# Side-chain replacements in a nanobody against a DUF1292 domain-containing protein

The target is a DUF1292 domain-containing protein, possibly a single domain of it: MTVSIMDAAMTYTKEDGYVGKVQFSVEGHAHEYEITLHSKRGTDWGYGLFFLNESGKEEQLEQVEDELEENDELFDQLVQAAKDKLAP

The starting nanobody, numbered sequentially like the target, is: EVQLVESGGGLVQPGRSLTLSCAASGFTISGFTMTWYRQAPGKQRELVAFIYGERIGYADSVKGRFTISRDNAKNSIYLQMNSLRPEDTALYYCAARTGFVPRGSPRLYYWGQGTQVTVSS

Folding the sequences together gives this model.
């Protein structure tokens, strides 16, 4: 699965931990996605996956969720894209 | 027992409005992405609108005419449908999908049975 990062952001506070988001497209998919990311310590991550602006195809969203669960390299790519935006 | 129960469908003339409701029981909707779908005879299922927290999205074909909302106290979501067109004729149903979970956690999916909306002269 080939993704293109469109935008990314992350913040850190002691109370909330790491909170990030990445907006991305997937080659061959009808619409773009946004993943939200959370980790208290930066090591174990939770996420939610959403269509970015327009509702897309549910089957394609499910494919992305499956890939995020199975493809560590993809998931780490998205996490790193958000971490690269963390303010010093 | 988990249930999603839609209501508010009916027969209306073009240009009129309807409000659909989806009441959930057996789970709390606040942790889920709640979605309205529609399916017309002979057509593929179409995602109409979704809501999770402050995140809201619409299909392009309904933007500006339909509004999704949520009432956590009533454990329900709503779809306000204005300026209805014959093309909006479909079975409308709601679904719930786990919104935000730790990676590796199971994701849950619940579906309602639907309510018919028919828009014709």
């Amino acid at each position: 699965m080939t993704v293109s990062i469109m935008d990314a952001a992350m913040t850190y506070t002691k109370e909330d931990g790491y909170v990030g988001k990445v907006q991305f497209s997937v080659e061959g998919h009808a619409h773009e996605y946004e993943i939200t990311l959370h980790s208290k310590r930066g090591t174990d991550w939770g996420y939610g996956l959403f269509f970015l602006n327009e509702s897309g195809k549910e089957e394609q969203l499910e494919q992305v969720e499956d890939e995020l669960e199975e493809n560590d390299e993809l998931f780490d790519q998205l996490v790193q894209a958000a971490k690269d935006k963390l303010a010093p | 027992e988990v249930q999603l129960v839609e209501s508010g469908g009916g027969l209306v003339q073009p240009g009129r409005s309807l409000t659909l409701s989806c009441a959930a029981s057996g789970f709390t909707i606040s942790g889920f992405t709640m979605t309205w779908y529609r399916q017309a005879p002979g057509k593929q299922r179409e995602l109409v609108a979704f809501i999770y927290g402050e995140r809201i999205g619409y299909a392009d074909s309904v933007k500006g005419r339909f509004t999704i909302s949520r009432d956590n106290a009533k454990n329900s979501i709503y779809l306000q449908m204005n300026s209805l067109r014959p093309e909006d004729t479909a079975l409308y149903y709601c679904a719930a999908r786990t919104g935000f979970v730790p990676r590796g956690s199971p994701r849950l999916y619940y579906w309602g049975q639907g309510t018919q909306v028919t828009v014709s002269s």

All structures and effects on binding described here are computed predictions, and none has been measured.

Trial 1. R107K, in the binder's CDR3, leaves computed binding about the same. R107 lies against target Y47, hydrogen-bonds to its backbone and forms a salt bridge with E65 on a target helix. K107 also hydrogen-bonds to Y47 but pairs with target E69. The helix offers several acidic partners, which may be why either positive side chain serves. The starting design remains the current lead.

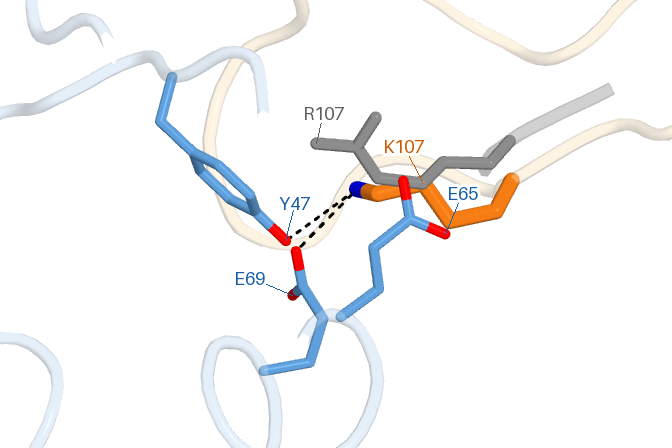
R107K is shown with the old side chain in gray, the new one in orange, and target Y47, E65 and E69 in blue. Dashes in these pictures mark polar contacts in a single prediction; the text counts only contacts that most of the models share.

Trial 2. With F50I in the binder's CDR2, predicted affinity is essentially unchanged. The phenylalanine only grazes F51 on a target strand, and the smaller isoleucine makes no lasting contact. Binder R97 also loses its contact with target L61. The ring seems to contribute little in this design, and the replacement is not kept.

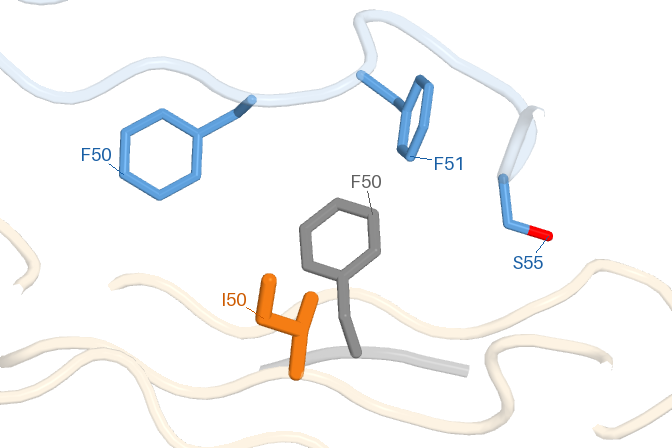
The binder's F50I is shown near target F50, F51 and S55.

Trial 3. F100Y, in CDR3, makes neither a better nor a poorer predicted binder. F100 rests against target H38, G46 and Y47, all in strands. Y100 keeps the contacts with H38 and Y47 but not G46, while binder R107 gains a salt bridge to target E69. This patch appears to accept either aromatic ring, with no evident benefit from the hydroxyl. F100 stays.

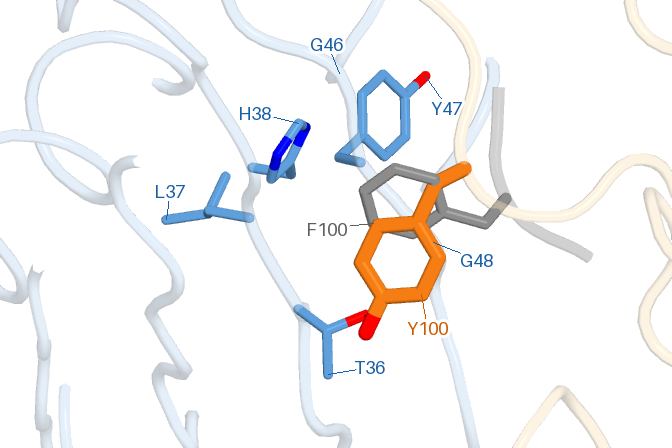
F100Y is shown with nearby target residues, including H38, G46 and Y47.

Trial 4. Y109R changes a residue late in CDR3, and computed binding goes up. Y109 makes a hydrogen bond to target E65, whereas R109 forms salt bridges with target E58, E62 and E65 and lies against E62. Binder R107 also picks up a salt bridge to target E69. These glutamates line a helical surface, and a long, positive side chain plausibly complements them better than a neutral phenol. The variant becomes the current lead.

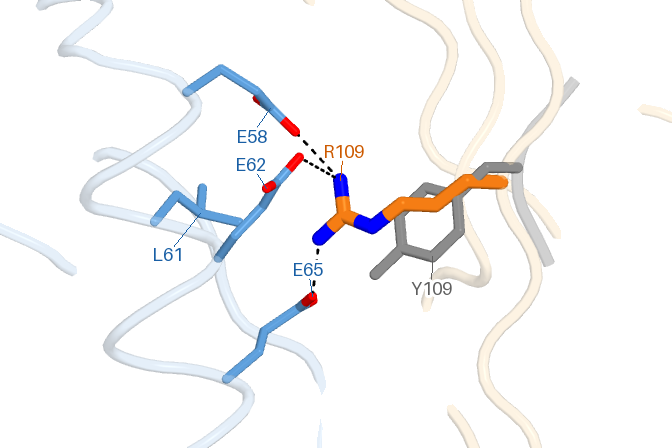
Y109R is shown beside target E58, L61, E62 and E65.

Trial 5. R55L, in CDR2, gives a poorer predicted binder than the current lead. R55 contacts the target strand residues E34 and F50 and forms a salt bridge with E34. Leucine retains only the contact with target F50, and binder D60 no longer rests against target E54. Loss of the charge pair is the likely cost, since a nonpolar side chain can mimic only the stem of arginine. R55 is retained.

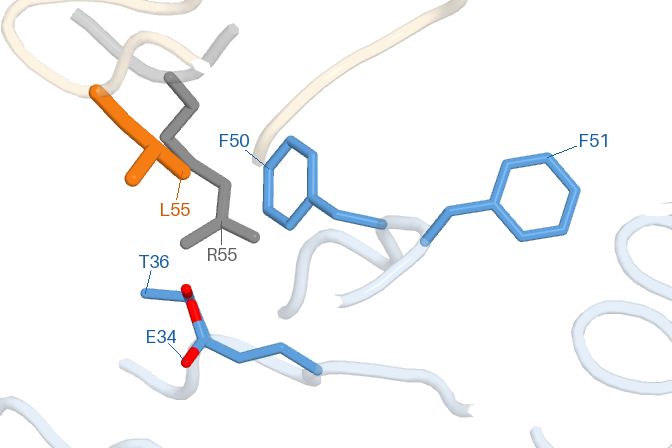
R55L is shown with target E34, T36, F50 and F51.

Trial 6. T33L/R97H alters CDR1 and CDR3 together, and predicted affinity falls sharply. In the current lead, T33 just brushes target F50, while R97 hydrogen-bonds to the backbone of target L49, lies against L61 and pairs with E65. The variant cannot be placed reliably on the target, so its contacts are unknown. A shorter, mostly neutral histidine would struggle to do the work of R97, but the trial does not separate the two replacements. Both are discarded.

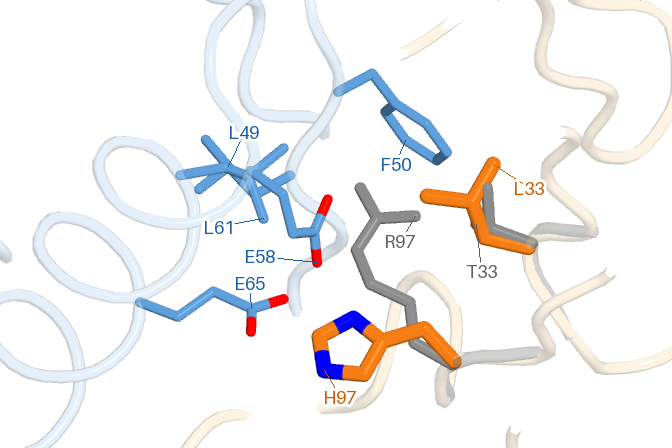
T33L/R97H is laid onto the earlier design's pose, beside target L49, F50, E58, L61 and E65.

Trial 7. Computed binding with R55T, in CDR2, goes down. The short threonine has no persistent contact with the target, giving up both the salt bridge to E34 and the packing against target F50. Binder R97 gains a salt bridge to target E58, which evidently does not compensate. Together with R55L, this suggests that the position needs the reach and charge to engage E34. The current lead is unchanged.

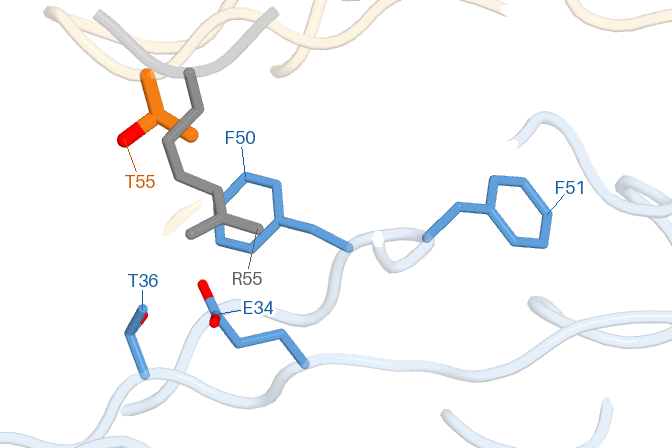
R55T is shown with target E34, T36, F50 and F51.

Trial 8. P102F, in CDR3, has no clear effect on predicted affinity. Proline only skims target W45 and G46, whereas phenylalanine settles against both. Elsewhere, binder R107 gains contact with target E65, but packing is lost between binder L47 and target F51, binder F50 and target F50, and binder F100 and target L37. The gains and losses may cancel, and the replacement is not carried forward.

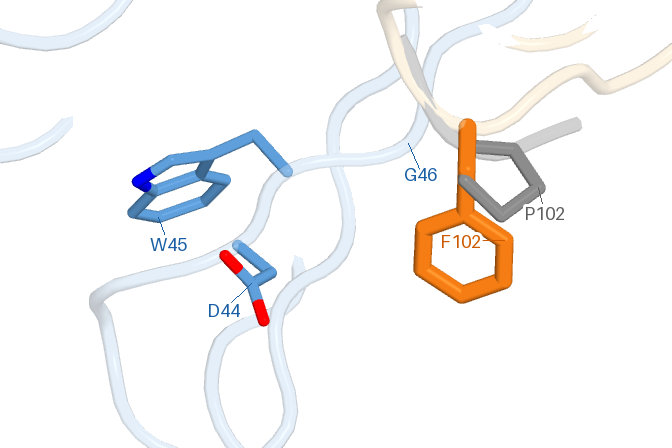
P102F is shown next to target D44, W45 and G46.

Trial 9. R103F, in the middle of CDR3, produces a far poorer predicted binder. R103 makes a backbone-to-backbone hydrogen bond with target W45 and nestles among Y47, E69, D72 and F75. It also hydrogen-bonds to the backbones of target L68 and E69 and forms a salt bridge with D72. No dependable bound arrangement emerges for the variant. Phenylalanine offers bulk without charge or side-chain hydrogen bonds, which probably suits this site badly. R103 stays.

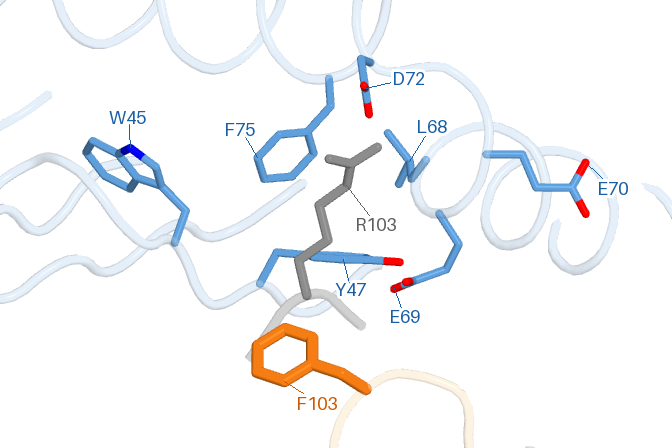
R103F is overlaid on the earlier design's pose, with target residues including W45, Y47, E69, D72 and F75.

Trial 10. R103Q puts a neutral polar residue at the same position, and computed binding goes down steeply. The variant's placement on the target is again uncertain. Glutamine can donate hydrogen bonds, but it is shorter than arginine and cannot form the salt bridge with target D72. Since neither an aromatic ring nor an amide substitutes, the site probably depends on arginine's combination of length, charge and hydrogen bonding. The replacement is dropped.

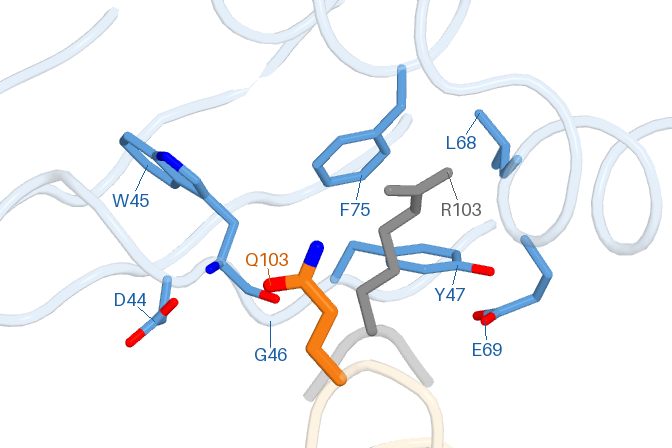
R103Q is overlaid on the earlier design's pose, with target residues including W45, Y47, L68, E69 and F75.

Trial 11. G99S/G104T replaces two CDR3 glycines, and predicted affinity falls by a large margin. G99 lightly touches target Y47 and G48, and the backbone of G104 hydrogen-bonds to target E69. The variant yields no trustworthy complex. Glycine allows tight turns and close approaches, so an added side chain may distort the loop or crowd the target. Either replacement or both could be responsible, and neither is kept.

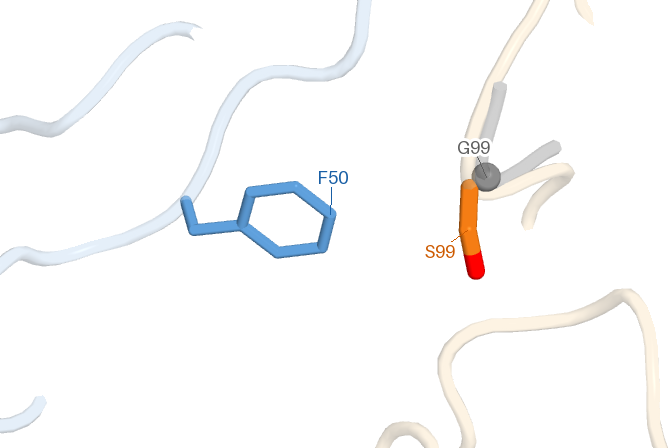
G99S is shown with target F50.

Trial 12. After P106E, in CDR3, computed binding stays about level. Neither proline nor glutamate makes sustained contact with the target, although binder F50 loses its packing against target F50. The added negative charge is presumably tolerated because it stays clear of the target's acidic helix. The current lead keeps P106.

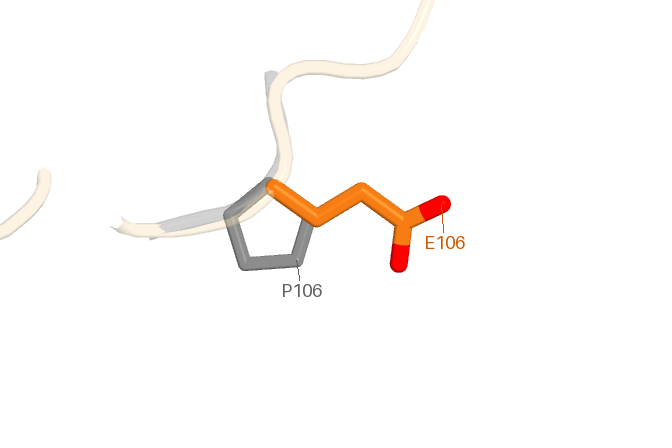
P106E is shown with no target residue close enough to be drawn.

Trial 13. T33E/G57N, in CDR1 and CDR2, gives a predicted binder on a par with the current lead. E33 lies against target F50, which T33 only grazes, and N57 just reaches target N53, whereas G57 has no regular partner. Binder R45 gains a salt bridge to target E58, and binder W111 also meets that residue. Meanwhile, binder L47, F50 and D60 lose their packing against target F51, F50 and E54, respectively. The contacts seem to shift without net benefit, and the pair is not adopted.

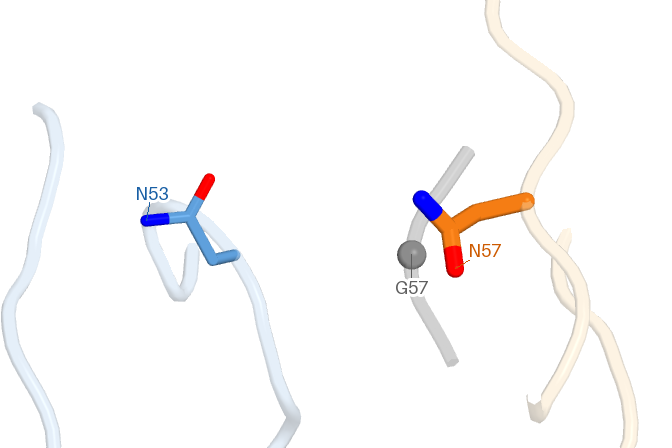
G57N is shown near target N53.

Trial 14. V101I, in CDR3, leaves predicted affinity about where it is. Both residues make the same backbone-to-backbone hydrogen bond with target Y47, and elsewhere binder D60 loses its packing against target E54. An interaction made through the main chain would be expected to change little between two similar branched side chains. The current lead stays as it is.

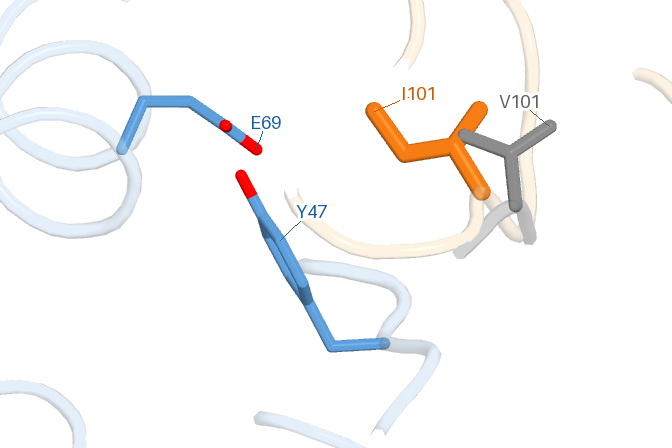
V101I is shown with target Y47 and E69.

Trial 15. With P102L in CDR3, predicted affinity rises. Leucine, like proline, makes only glancing contact with target W45 and G46, so its own contacts do not explain the result. Nearby, binder V101 now lies against target Y47, and binder R107 gains packing with target E65 and a salt bridge to D66 while losing its hydrogen bond to the Y47 backbone. Binder F100 and R103 lose packing against target L37 and D72, respectively. Leucine may let the loop settle differently, although removing proline cannot be the whole reason, because P102F brings no gain. P102L joins Y109R in the current lead.

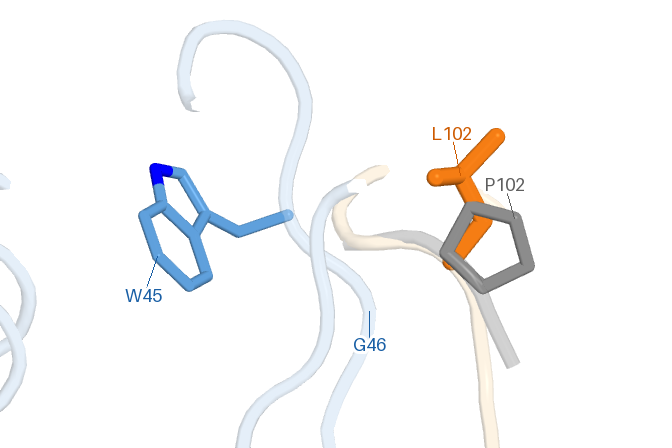
P102L is shown beside target W45 and G46.

Trial 16. F100K, in CDR3, makes a much poorer predicted binder. F100 covers target H38, G46 and Y47, and the lysine variant has no reliably modelled position on the target. Given that tyrosine is tolerated here, this strand surface probably favors a broad, flat ring over a flexible charged chain, despite the acidic residues elsewhere in the site. F100 is retained.

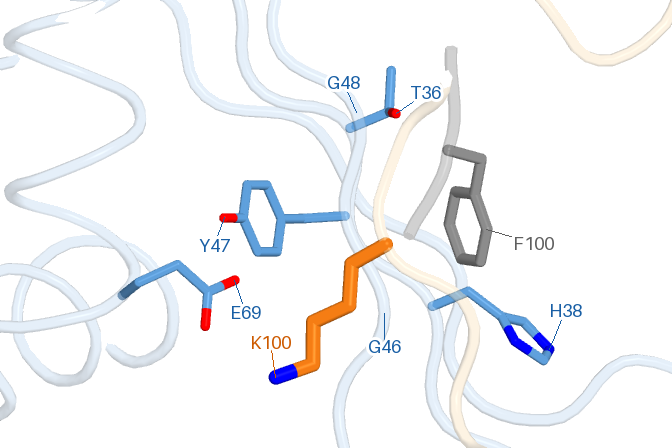
F100K is laid onto the earlier design's pose, with target residues including H38, G46 and Y47.

Trial 17. Y52M is made in CDR2, and computed binding goes down. Tyrosine and methionine both rest against target F50, so the contacts alone do not account for the difference. A rigid aromatic ring may fit that phenylalanine better than a flexible thioether does. The current lead keeps Y52.

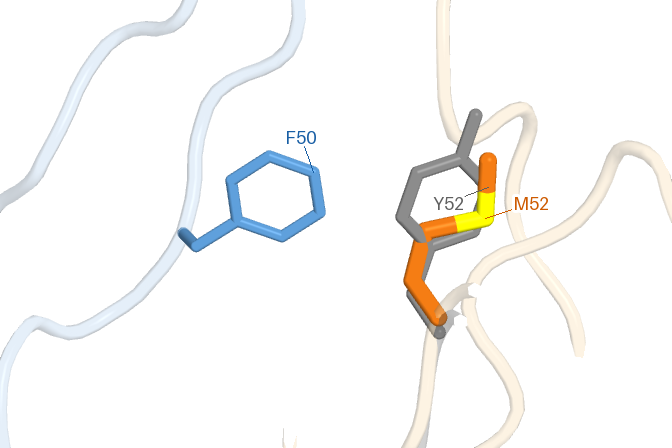
Y52M is shown with target F50.

Trial 18. V101I/S105G, both in CDR3, gives a better predicted binder. I101 keeps valine's backbone hydrogen bond and packing with target Y47 and additionally reaches E65. G105 brushes target E69, whereas S105 has no stable contact, and the packing of binder R107 moves from target E65 to E69. Glycine may loosen the loop so that the larger isoleucine fits more closely. V101I alone is neutral in trial 14, but that design lacks P102L and S105G is not tested alone, so neither replacement can take sole credit. Both enter the current lead.

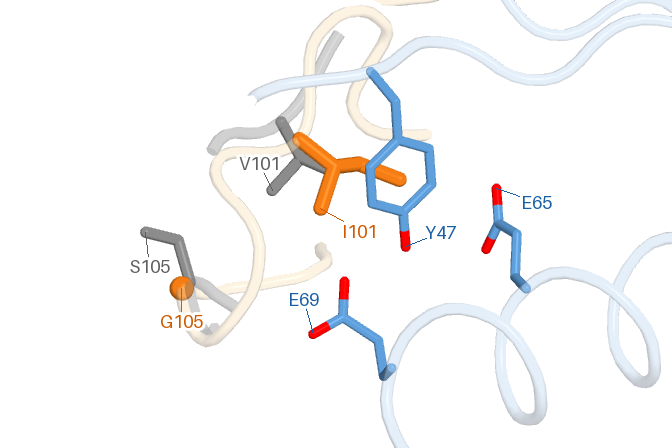
V101I/S105G is shown with target Y47, E65 and E69.

Trial 19. For R107P, in CDR3, predicted affinity falls heavily. In the current lead, R107 forms salt bridges with target E65 and D66 and lies along E69. How the variant would sit on the target is unresolved. Proline removes the positive charge that the tolerated lysine preserves, and it also restricts the backbone, so either effect could contribute. R107 stays.

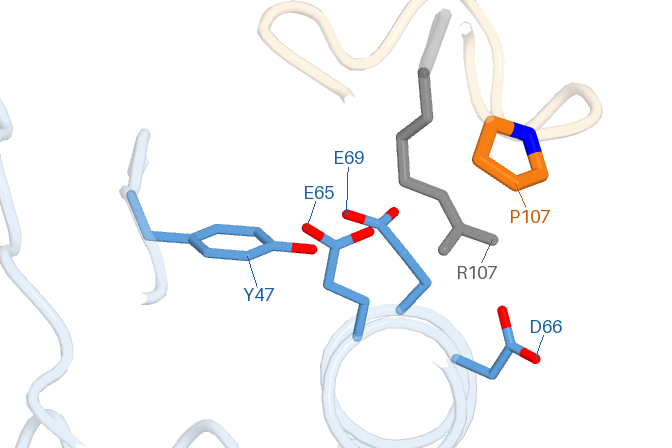
R107P is laid onto the earlier design's pose, beside target Y47, E65, D66 and E69.

The best design overall is that of trial 18, which carries V101I/P102L/S105G/Y109R. It is a far better predicted binder than the starting nanobody, and its interface is modelled with moderate confidence.

Its sequence is: EVQLVESGGGLVQPGRSLTLSCAASGFTISGFTMTWYRQAPGKQRELVAFIYGERIGYADSVKGRFTISRDNAKNSIYLQMNSLRPEDTALYYCAARTGFILRGGPRLRYWGQGTQVTVSS

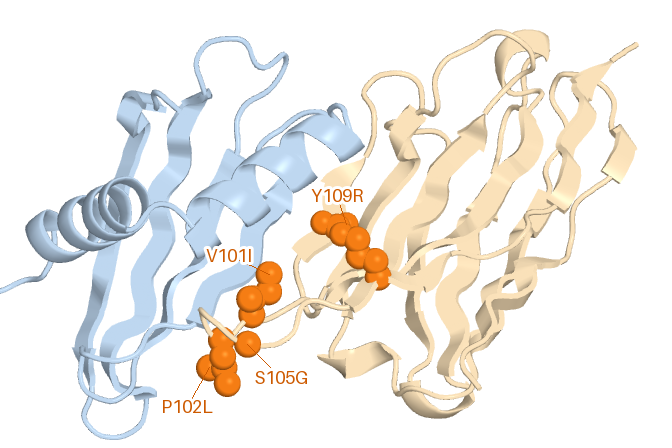
The final complex is shown with the target in pale blue, the binder in pale orange, and the side chains that differ from the start as orange spheres.

The predictions favor a binder that presents long, positive CDR3 side chains to the target's acidic helical surface. Binder R103 pairs with target D72 and hydrogen-bonds to the nearby backbone, R109 spans target E58, E62 and E65, and R97 and R107 also engage E65, with R107 reaching D66 as well. Lysine is tolerated at position 107 in the starting design. In CDR2, arginine is favored at position 55, opposite target E34.

Against the target's strands, the predictions favor aromatic rings: phenylalanine or tyrosine at binder position 100, over target H38 and Y47, and tyrosine at position 52, against target F50. The backbones of binder residues 101, 103 and 104 hydrogen-bond to target Y47, W45 and E69, respectively, and this loop fares best with L102 and the I101/G105 pair. Framework Y37 and L47 also contact the target but are untested, while the replacements tried at binder positions 50 and 106 make little difference.

The changes to avoid, by these predictions, are neutral residues in place of R55 or R103, proline at 107, and exchange of the rings at 52 and 100 for flexible chains. The pairs T33L/R97H and G99S/G104T are also strongly disfavored, which argues for keeping R97 and both glycines until their individual roles are known.